Fitting a minibinder to L-2-amino-thiazoline-4-carboxylic acid hydrolase

How does a small protein cover an oily surface without stranding the charged groups around it? That is the problem posed by this site on L-2-amino-thiazoline-4-carboxylic acid hydrolase from Eubacteriales, where hydrophobic side chains lie among acidic and basic ones, beside a strand whose backbone offers hydrogen bonds. All structures and effects on binding here are computed, not measured.

The target sequence is: MMSIKSSEDPVIRFAKLSAELYYFLADALIENLGEEKGTAAIEESLRNFAEKRVADMKKEAKERGLPPDAPDTYLKVRDMPSNGWEHDSENTLLITQCPMFDIWKSFGEKGIAMGALYCEIDHILFNGFGLVLNRSQCKTNGDQVCDFRVQLKEGQRTDGER

The 92-residue binder starts as: GLSRKEYLERIQGAFDPSAMETVLEEIEEDEGLDDNDKIFLYIMLEEALLEAIESGKGDPEELQKIFRKTQRKVHKLLKRNEGKEFSFPFAN

The two are predicted to dock like this:
């Protein structure tokens, strides 16, 4: 029987396993298809993954009577809790420690490069809820933090009058 | 008025409808908070209200009324700030 790993939040533990699984799948695609075709397959898979997540979150929003395209709805239905990530005490938009990045870093430069592809899904997730992500700093790009700056889309309907 | 952090701590400690409505009104009336701060705090209040409803803490009809009021204030501010960059409370 595994020792109880209850000292680590199960969400964080599963995020780490997910990051490992992603790395090995991405590595296999690169090795079997080569850099160009492998990268394209990875990007297509991640795009499909992010789009499905947005669709599922919108389904939950509709079931709960929340406006499915509104920015504040995203925080109510997002499928990855972020309170297990470490944030800067002065600016909570800055992620200072990311458990998925820590896993990718442990695989070296290739792991960090595959992680950089993964993190691009955030643009799709925010776009699903009327937001444009303007992330200028990323740990996968060598920065000390991930900077989650966002902008409201023009003409976004917030739908407060249901 | 209070800082953004101080309001957040009050939101996190409020579980009854009266306390939550008081925080809502204080945020709205605080001239020291810009739209970005108010959007952040109102969204956090929305989360606290939904959590209170789901936990059975307080009168759910009163809590839902306050939730809808808060949601309308958020959507008004979001509409007024279309195209602008702001501090979205993604990390909470």
């Amino acid at each position: 029987m595994m020792s109880i790993k209850s000292s680590e939040d199960p969400v964080i533990r599963f995020a780490k396993l997910s990051a490992e699984l992603y790395y090995f799948l991405a590595d296999a695609l690169i090795e079997n298809l080569g850099e160009e075709k492998g990268t394209a397959a990875i990007e297509e898979s991640l795009r499909n993954f992010a789009e499905k997540r947005v669709a599922d979150m919108k389904k939950e929003a509709k079931e709960r009577g929340l406006p499915p395209d509104a920015p504040d709805t995203y925080l109510k239905v997002r499928d990855m809790p972020s309170n297990g990530w470490e944030h800067d005490s002065e600016n909570t938009l800055l992620i200072t420690q990311c458990p998925m990045f820590d896993i990718w870093k442990s695989f070296g430069e290739k792991g960090i490069a595959m992680g950089a592809l993964y993190c691009e899904i955030d643009h799709i997730l925010f776009n699903g809820f009327g937001l444009v992500l303007n992330r200028s700093q990323c740990k996968t790009n060598g920065d000390q933090v991930c900077d989650f700056r966002v902008q409201l889309k023009e003409g976004q309907r917030t739908d407060g009058e249901r | 008025g209070l800082s953004r952090k101080e309001y957040l701590e009050r939101i996190q400690g409020a579980f009854d409808p009266s306390a939550m409505e008081t925080v809502l009104e204080e945020i709205e009336e605080d001239e020291g908070l810009d739209d970005n701060d108010k959007i952040f705090l109102y969204i956090m209040l929305e989360e606290a209200l939904l959590e209170a409803i789901e936990s059975g803490k307080g009168d759910p009809e009163e809590l839902q009324k306050i939730f809808r009021k808060t949601q309308r204030k958020v959507h008004k501010l979001l509409k007024r700030n279309e195209g602008k960059e702001f501090s979205f409370p993604f990390a909470n």

The binder's third and fourth helices rest against the target around Asp72 and Lys76, while its tail, a long terminal loop, runs along the target strand carrying Val150. Each mutant is made from the working design, the best binder so far, and is compared with it.

Does changing lysine 79 to arginine sacrifice predicted binding strength?

Result: No, predicted strength is about the same, and the working design stays. Lys79, in the fourth helix, has no steady target contact, and arginine only grazes target Leu152 and Thr158. The charge is kept and little is added.

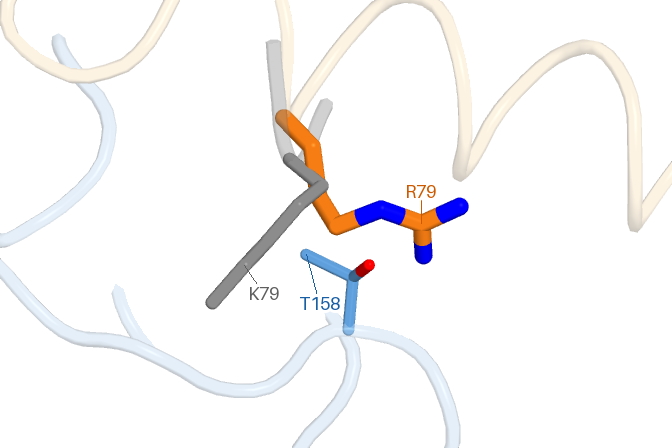
Lysine 79 to arginine near target Thr158, with the old side chain gray, the new one orange and target residues blue. Only one of the repeated predictions is pictured each time, with dashes for its possible hydrogen bonds; a bond that most other predictions lack is treated as absent in the text.

Would a mutant with phenylalanine 67 to methionine and lysine 84 to proline be preferred in the predictions?

Result: No, the working design is predicted to bind far better. Phe67, in the fourth helix, rests on target Leu66, while Lys84, in the tail, skims target residues 150 to 152. The mutant finds no reliable placement. Losing an aromatic ring or constraining the tail with proline could each be responsible.

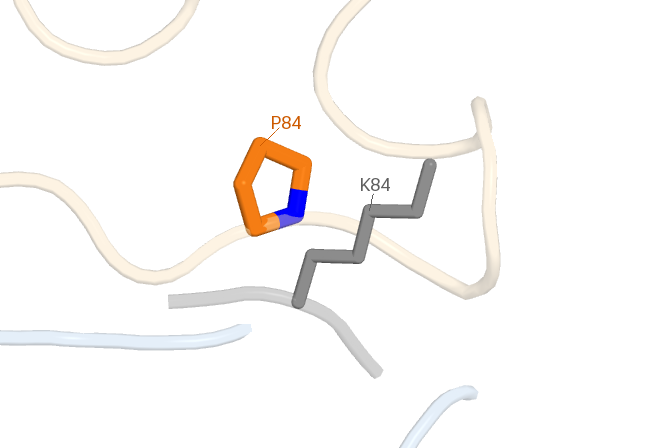
Lysine 84 to proline, with no target residue close enough to draw.

What is the predicted consequence of glutamate 47 to methionine with phenylalanine 90 to tryptophan?

Result: Predicted binding is enhanced, and this becomes the working design. In the third helix, Glu47 lay against target Lys76, whereas methionine lightly touches target Leu75. In the tail, Phe90 had only glancing contacts, but the larger tryptophan packs against target Leu93 and Phe148. Binder Leu50 also reaches target Leu66. Better hydrophobic coverage is a plausible reason, though the two replacements cannot be separated.

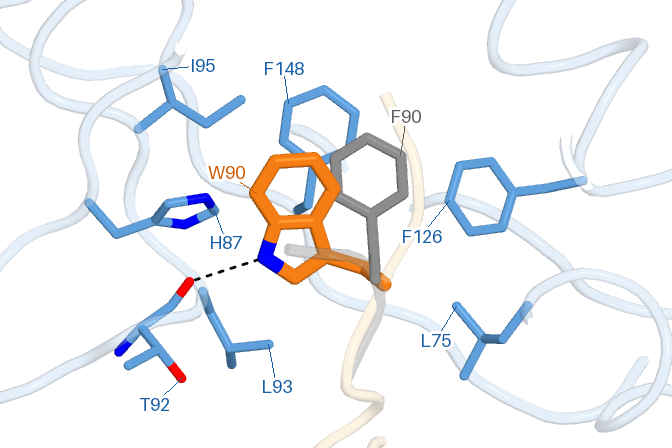
Phenylalanine 90 to tryptophan among target residues including Leu93, Phe126 and Phe148.

Do lysine 84 to leucine and glutamate 85 to aspartate sacrifice predicted strength?

Result: Yes, predicted strength falls sharply, and the mutant is dropped. Lys84 only brushes the target strand, but its neighbor Glu85 hydrogen-bonds to target Asn134 and forms a salt bridge with target Arg149. The mutant cannot be placed with confidence. Aspartate keeps the charge but is one carbon shorter and may not reach these partners; the leucine may also contribute.

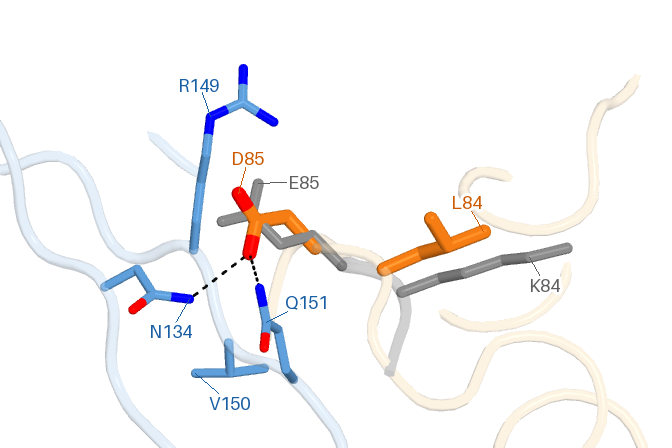
Glutamate 85 to aspartate and lysine 84 to leucine, with target Asn134, Arg149, Val150 and Gln151.

Would lysine 79 to arginine, phenylalanine 88 to leucine and alanine 91 to histidine make a mutant expected to engage the target better?

Result: No, neither is predicted to bind better, so the working design stands. Arg79 now hydrogen-bonds to target Thr158. In the tail, Leu88 keeps the phenylalanine's contacts with target Leu75, Phe126 and Val150 but loses Leu131, and His91, like the alanine, hardly meets the target. Small gains and losses may cancel.

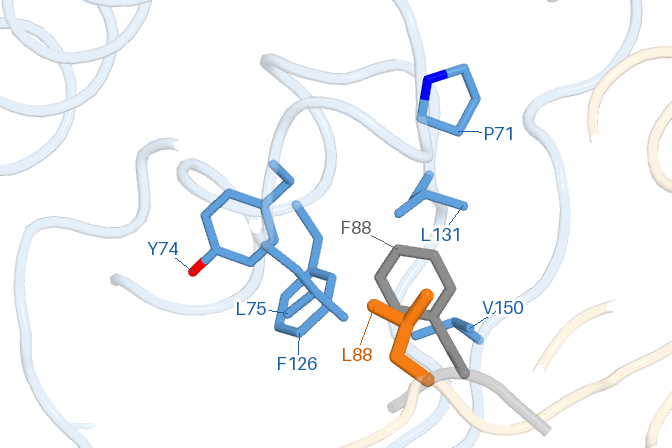
Phenylalanine 88 to leucine amid target Leu75, Phe126, Leu131 and Val150.

How does predicted binding respond to glutamate 46 to lysine, glutamate 85 to arginine and phenylalanine 86 to tyrosine?

Result: It is greatly reduced, and none is kept. Glu46, in the third helix, and Glu85 had salt bridges to target Lys76 and Arg149, respectively, and Phe86 paired its backbone with target Val150. The binder now sits differently, with Lys46 at target Thr92, Arg85 bridging to target Glu60 and Tyr86 grazing target Leu75. Reversing charges that faced basic residues probably disfavors the original arrangement.

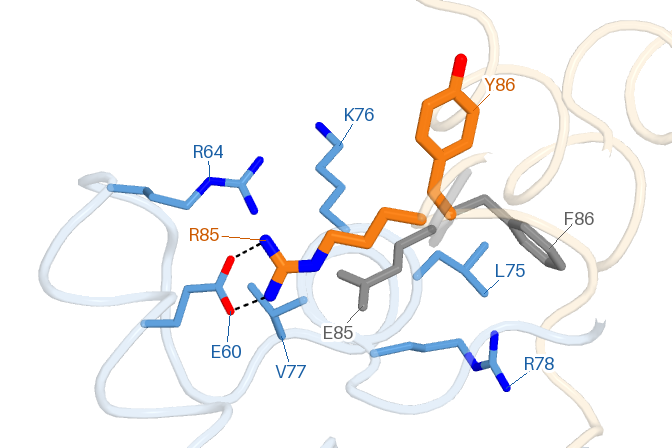
Glutamate 85 to arginine and phenylalanine 86 to tyrosine, with the old binder laid onto the new pose near target Glu60, Arg64 and Leu75.

Is predicted strength sacrificed by leucine 50 to phenylalanine, phenylalanine 88 to methionine and asparagine 92 to valine?

Result: Yes, it declines, and the working design stays. Phe50, in the third helix, adds target Arg64 to the leucine's contacts with Leu66 and Lys76, but Met88 loses target Phe126, and binder Ile43 and Val74 leave target Asp72. Residue 92 touches only lightly either way. The bulkier ring may shift the helices, or methionine may fill its hydrophobic patch less well.

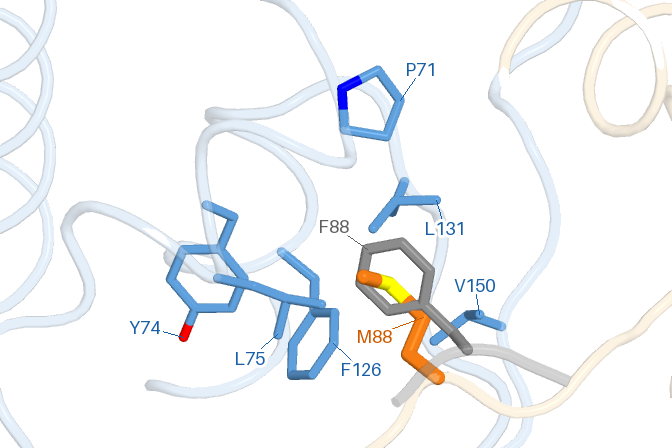
Phenylalanine 88 to methionine amid target Leu75, Phe126, Leu131 and Val150.

Would the predictions prefer a mutant with glutamate 85 to serine and phenylalanine 86 to tyrosine?

Result: No, the working design is predicted to bind better and is retained. Tyr86 preserves the backbone pairing with target Val150, though it loses packing against Gln151. Short, neutral Ser85 gives up both the bond to target Asn134 and the bridge to Arg149, which seems the likelier cause.

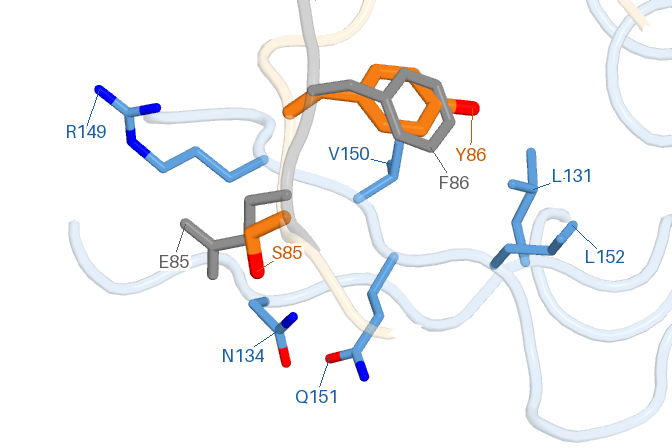
Phenylalanine 86 to tyrosine and glutamate 85 to serine, with target Asn134, Arg149, Val150 and Gln151.

What is the computed effect of valine 74 to isoleucine, lysine 84 to histidine and glutamate 85 to aspartate?

Result: Predicted binding is much reduced, and the mutant is set aside. Val74, in the fourth helix, sat against target Asp72, Lys84 skimmed the strand, and Glu85 held target Asn134 and Arg149. No dependable arrangement emerges. Both mutants with Asp85 behave this way, but both also replace Lys84, so the cause remains uncertain.

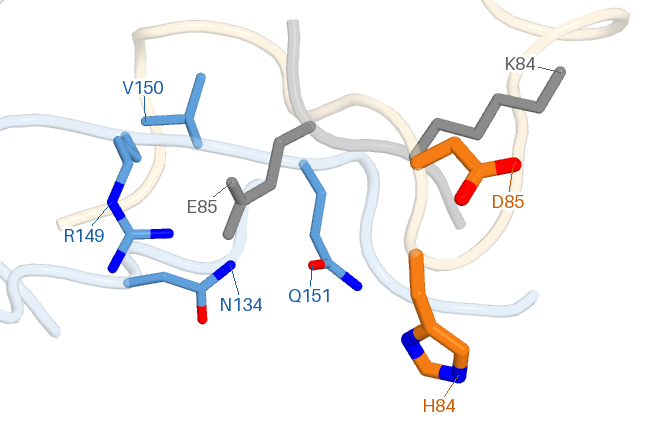
Glutamate 85 to aspartate and lysine 84 to histidine, laid onto the earlier design's pose beside target Asn134 and Arg149.

Do lysine 79 to arginine, tryptophan 90 to leucine and asparagine 92 to valine cost predicted strength?

Result: No, predicted strength improves, and all three enter the working design. Leu90 keeps the tryptophan's contacts with target Leu93 and Phe148, adds Phe126, and hydrogen-bonds through its backbone to target Arg78 and Ser82. A smaller hydrophobic side chain may let the tail settle closer. Arg79 also bonds to target Thr158, while Val92 only brushes target Asn83, so the credit belongs to the set.

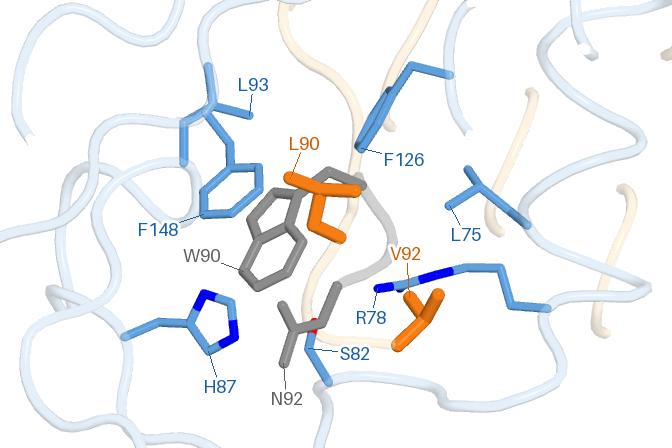
Tryptophan 90 to leucine and asparagine 92 to valine, with target Arg78, Ser82, Leu93, Phe126 and Phe148.

Would glutamate 46 to glutamine, proline 89 to isoleucine and alanine 91 to arginine be favored in the predictions?

Result: No, the working design is expected to bind better and stays. Gln46 reduces the salt bridge with target Lys76 to a hydrogen bond. In the tail, residue 89 trades target Leu75 for Phe148, and Arg91 keeps target His87 and gains a backbone bond to Ser82 but loses Thr92. The missing charge pair or a more flexible tail may outweigh the gains.

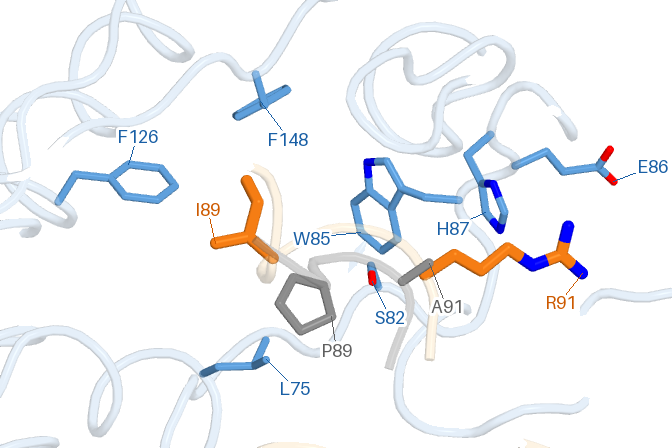
Alanine 91 to arginine and proline 89 to isoleucine, with target Leu75, Ser82, His87 and Phe148.

What does alanine 91 to histidine, on its own, do to predicted binding?

Result: Predicted binding is enhanced, and the replacement joins the working design. Alanine lay against target His87 and Thr92; histidine hydrogen-bonds to target Ser82 and packs against Leu93, Ile95 and Phe148. Its ring, both flat and polar, appears to suit this mixed surface. His91 hardly touched the target in the earlier mutant that carried Trp90, so its value probably depends on its neighbors.

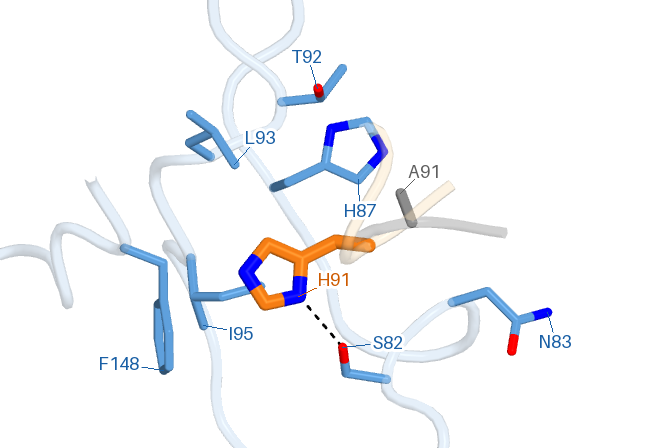
Alanine 91 to histidine among target Ser82, Leu93, Ile95 and Phe148.

Do arginine 4 to lysine and leucine 78 to methionine sacrifice predicted strength?

Result: Yes, predicted strength drops, and neither is kept. Residue 4, in the first helix, has no lasting target contact in either form, and residue 78, in the fourth, rests on target Pro71 in both. The contacts do not explain the loss.

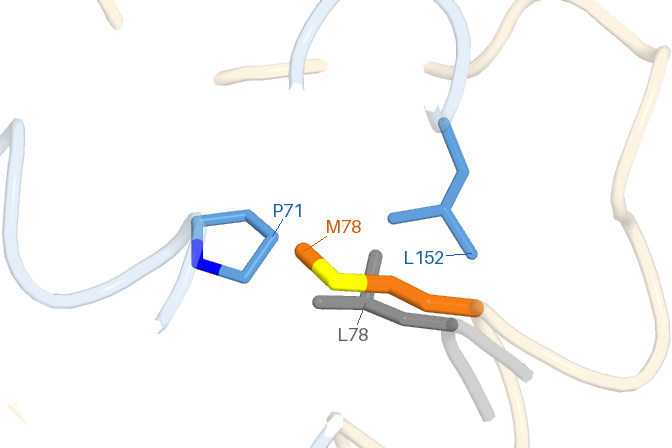
Leucine 78 to methionine beside target Pro71 and Leu152.

Would a mutant with isoleucine 43 to asparagine, lysine 57 to arginine and leucine 78 to methionine be predicted to engage the target better?

Result: No, the working design is predicted to bind far better and remains. Ile43, in the third helix, packed against target Asp72; asparagine instead touches target Leu75 and hydrogen-bonds to Lys76. Met78 moves from target Pro71 to Leu152, and binder Phe67 and Val74 lose target Lys76 and Asp72, respectively. Loop residue 57 has no steady contact. The helices seem to sit less snugly.

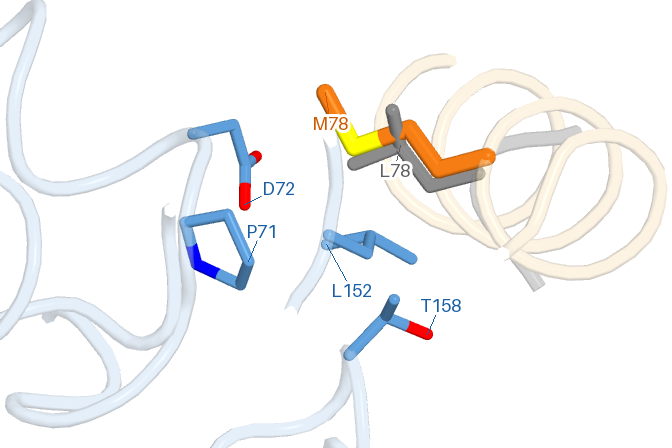
Leucine 78 to methionine, with target Pro71, Asp72, Leu152 and Thr158.

What follows for predicted binding from valine 23 to leucine with isoleucine 43 to asparagine?

Result: It is greatly reduced, and the mutant is dropped. Residue 23, in the second helix, makes no steady target contact either way. Asn43 again leaves target Asp72 for Leu75 and Lys76, and binder Phe67 again loses target Lys76. Asparagine is common to both large losses, suggesting that its hydrogen bond cannot repay the lost hydrophobic bulk.

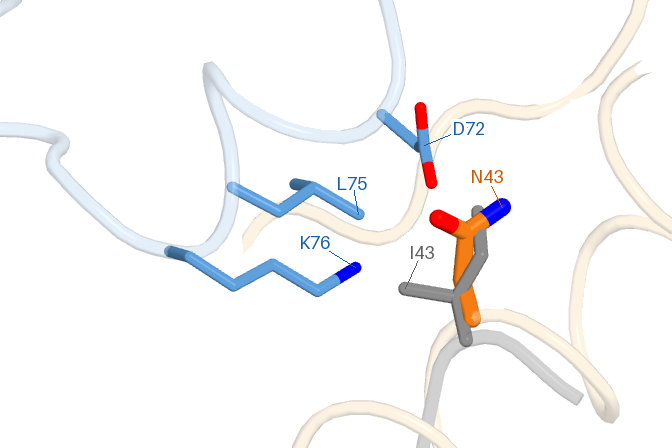
Isoleucine 43 to asparagine beside target Asp72, Leu75 and Lys76.

The best design overall carries Met47, Arg79, Leu90, His91 and Val92. It is predicted to bind far better than the starting design, with a confidently modelled interface.

Its sequence is: GLSRKEYLERIQGAFDPSAMETVLEEIEEDEGLDDNDKIFLYIMLEMALLEAIESGKGDPEELQKIFRKTQRKVHKLLRRNEGKEFSFPLHV

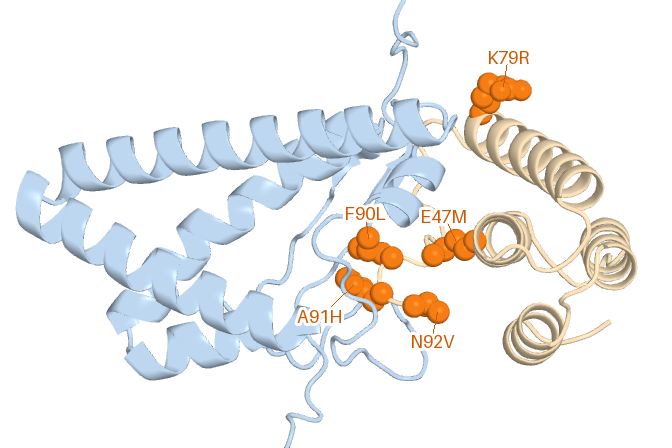
The whole final complex, target pale blue and binder pale orange, with side chains that differ from the start as orange spheres.

What, then, does this target want? The predictions favor a tail that fits closely along it. Binder Glu85 supplies a long acidic side chain for target Asn134 and Arg149, Phe86 pairs its backbone with target Val150, and hydrophobic Phe88 covers target Pro71, Leu75 and Leu131, with Pro89 alongside. A medium-sized hydrophobic residue at 90 and histidine at 91 suit the surface around target Phe148 and Ser82. On the helices, the favored design has hydrophobic side chains at 43, 47, 50, 67, 74 and 78, with Glu46 and Glu54 facing target Lys76 and Arg64.

The predictions discourage asparagine at 43, methionine at 78, removing the negative charge at 46, and shortening or reversing the charge of Glu85. Replacing Lys84 also warrants caution despite its light contacts. These warnings all come from combined replacements, so each is an inference; only His91 shows a predicted gain on its own.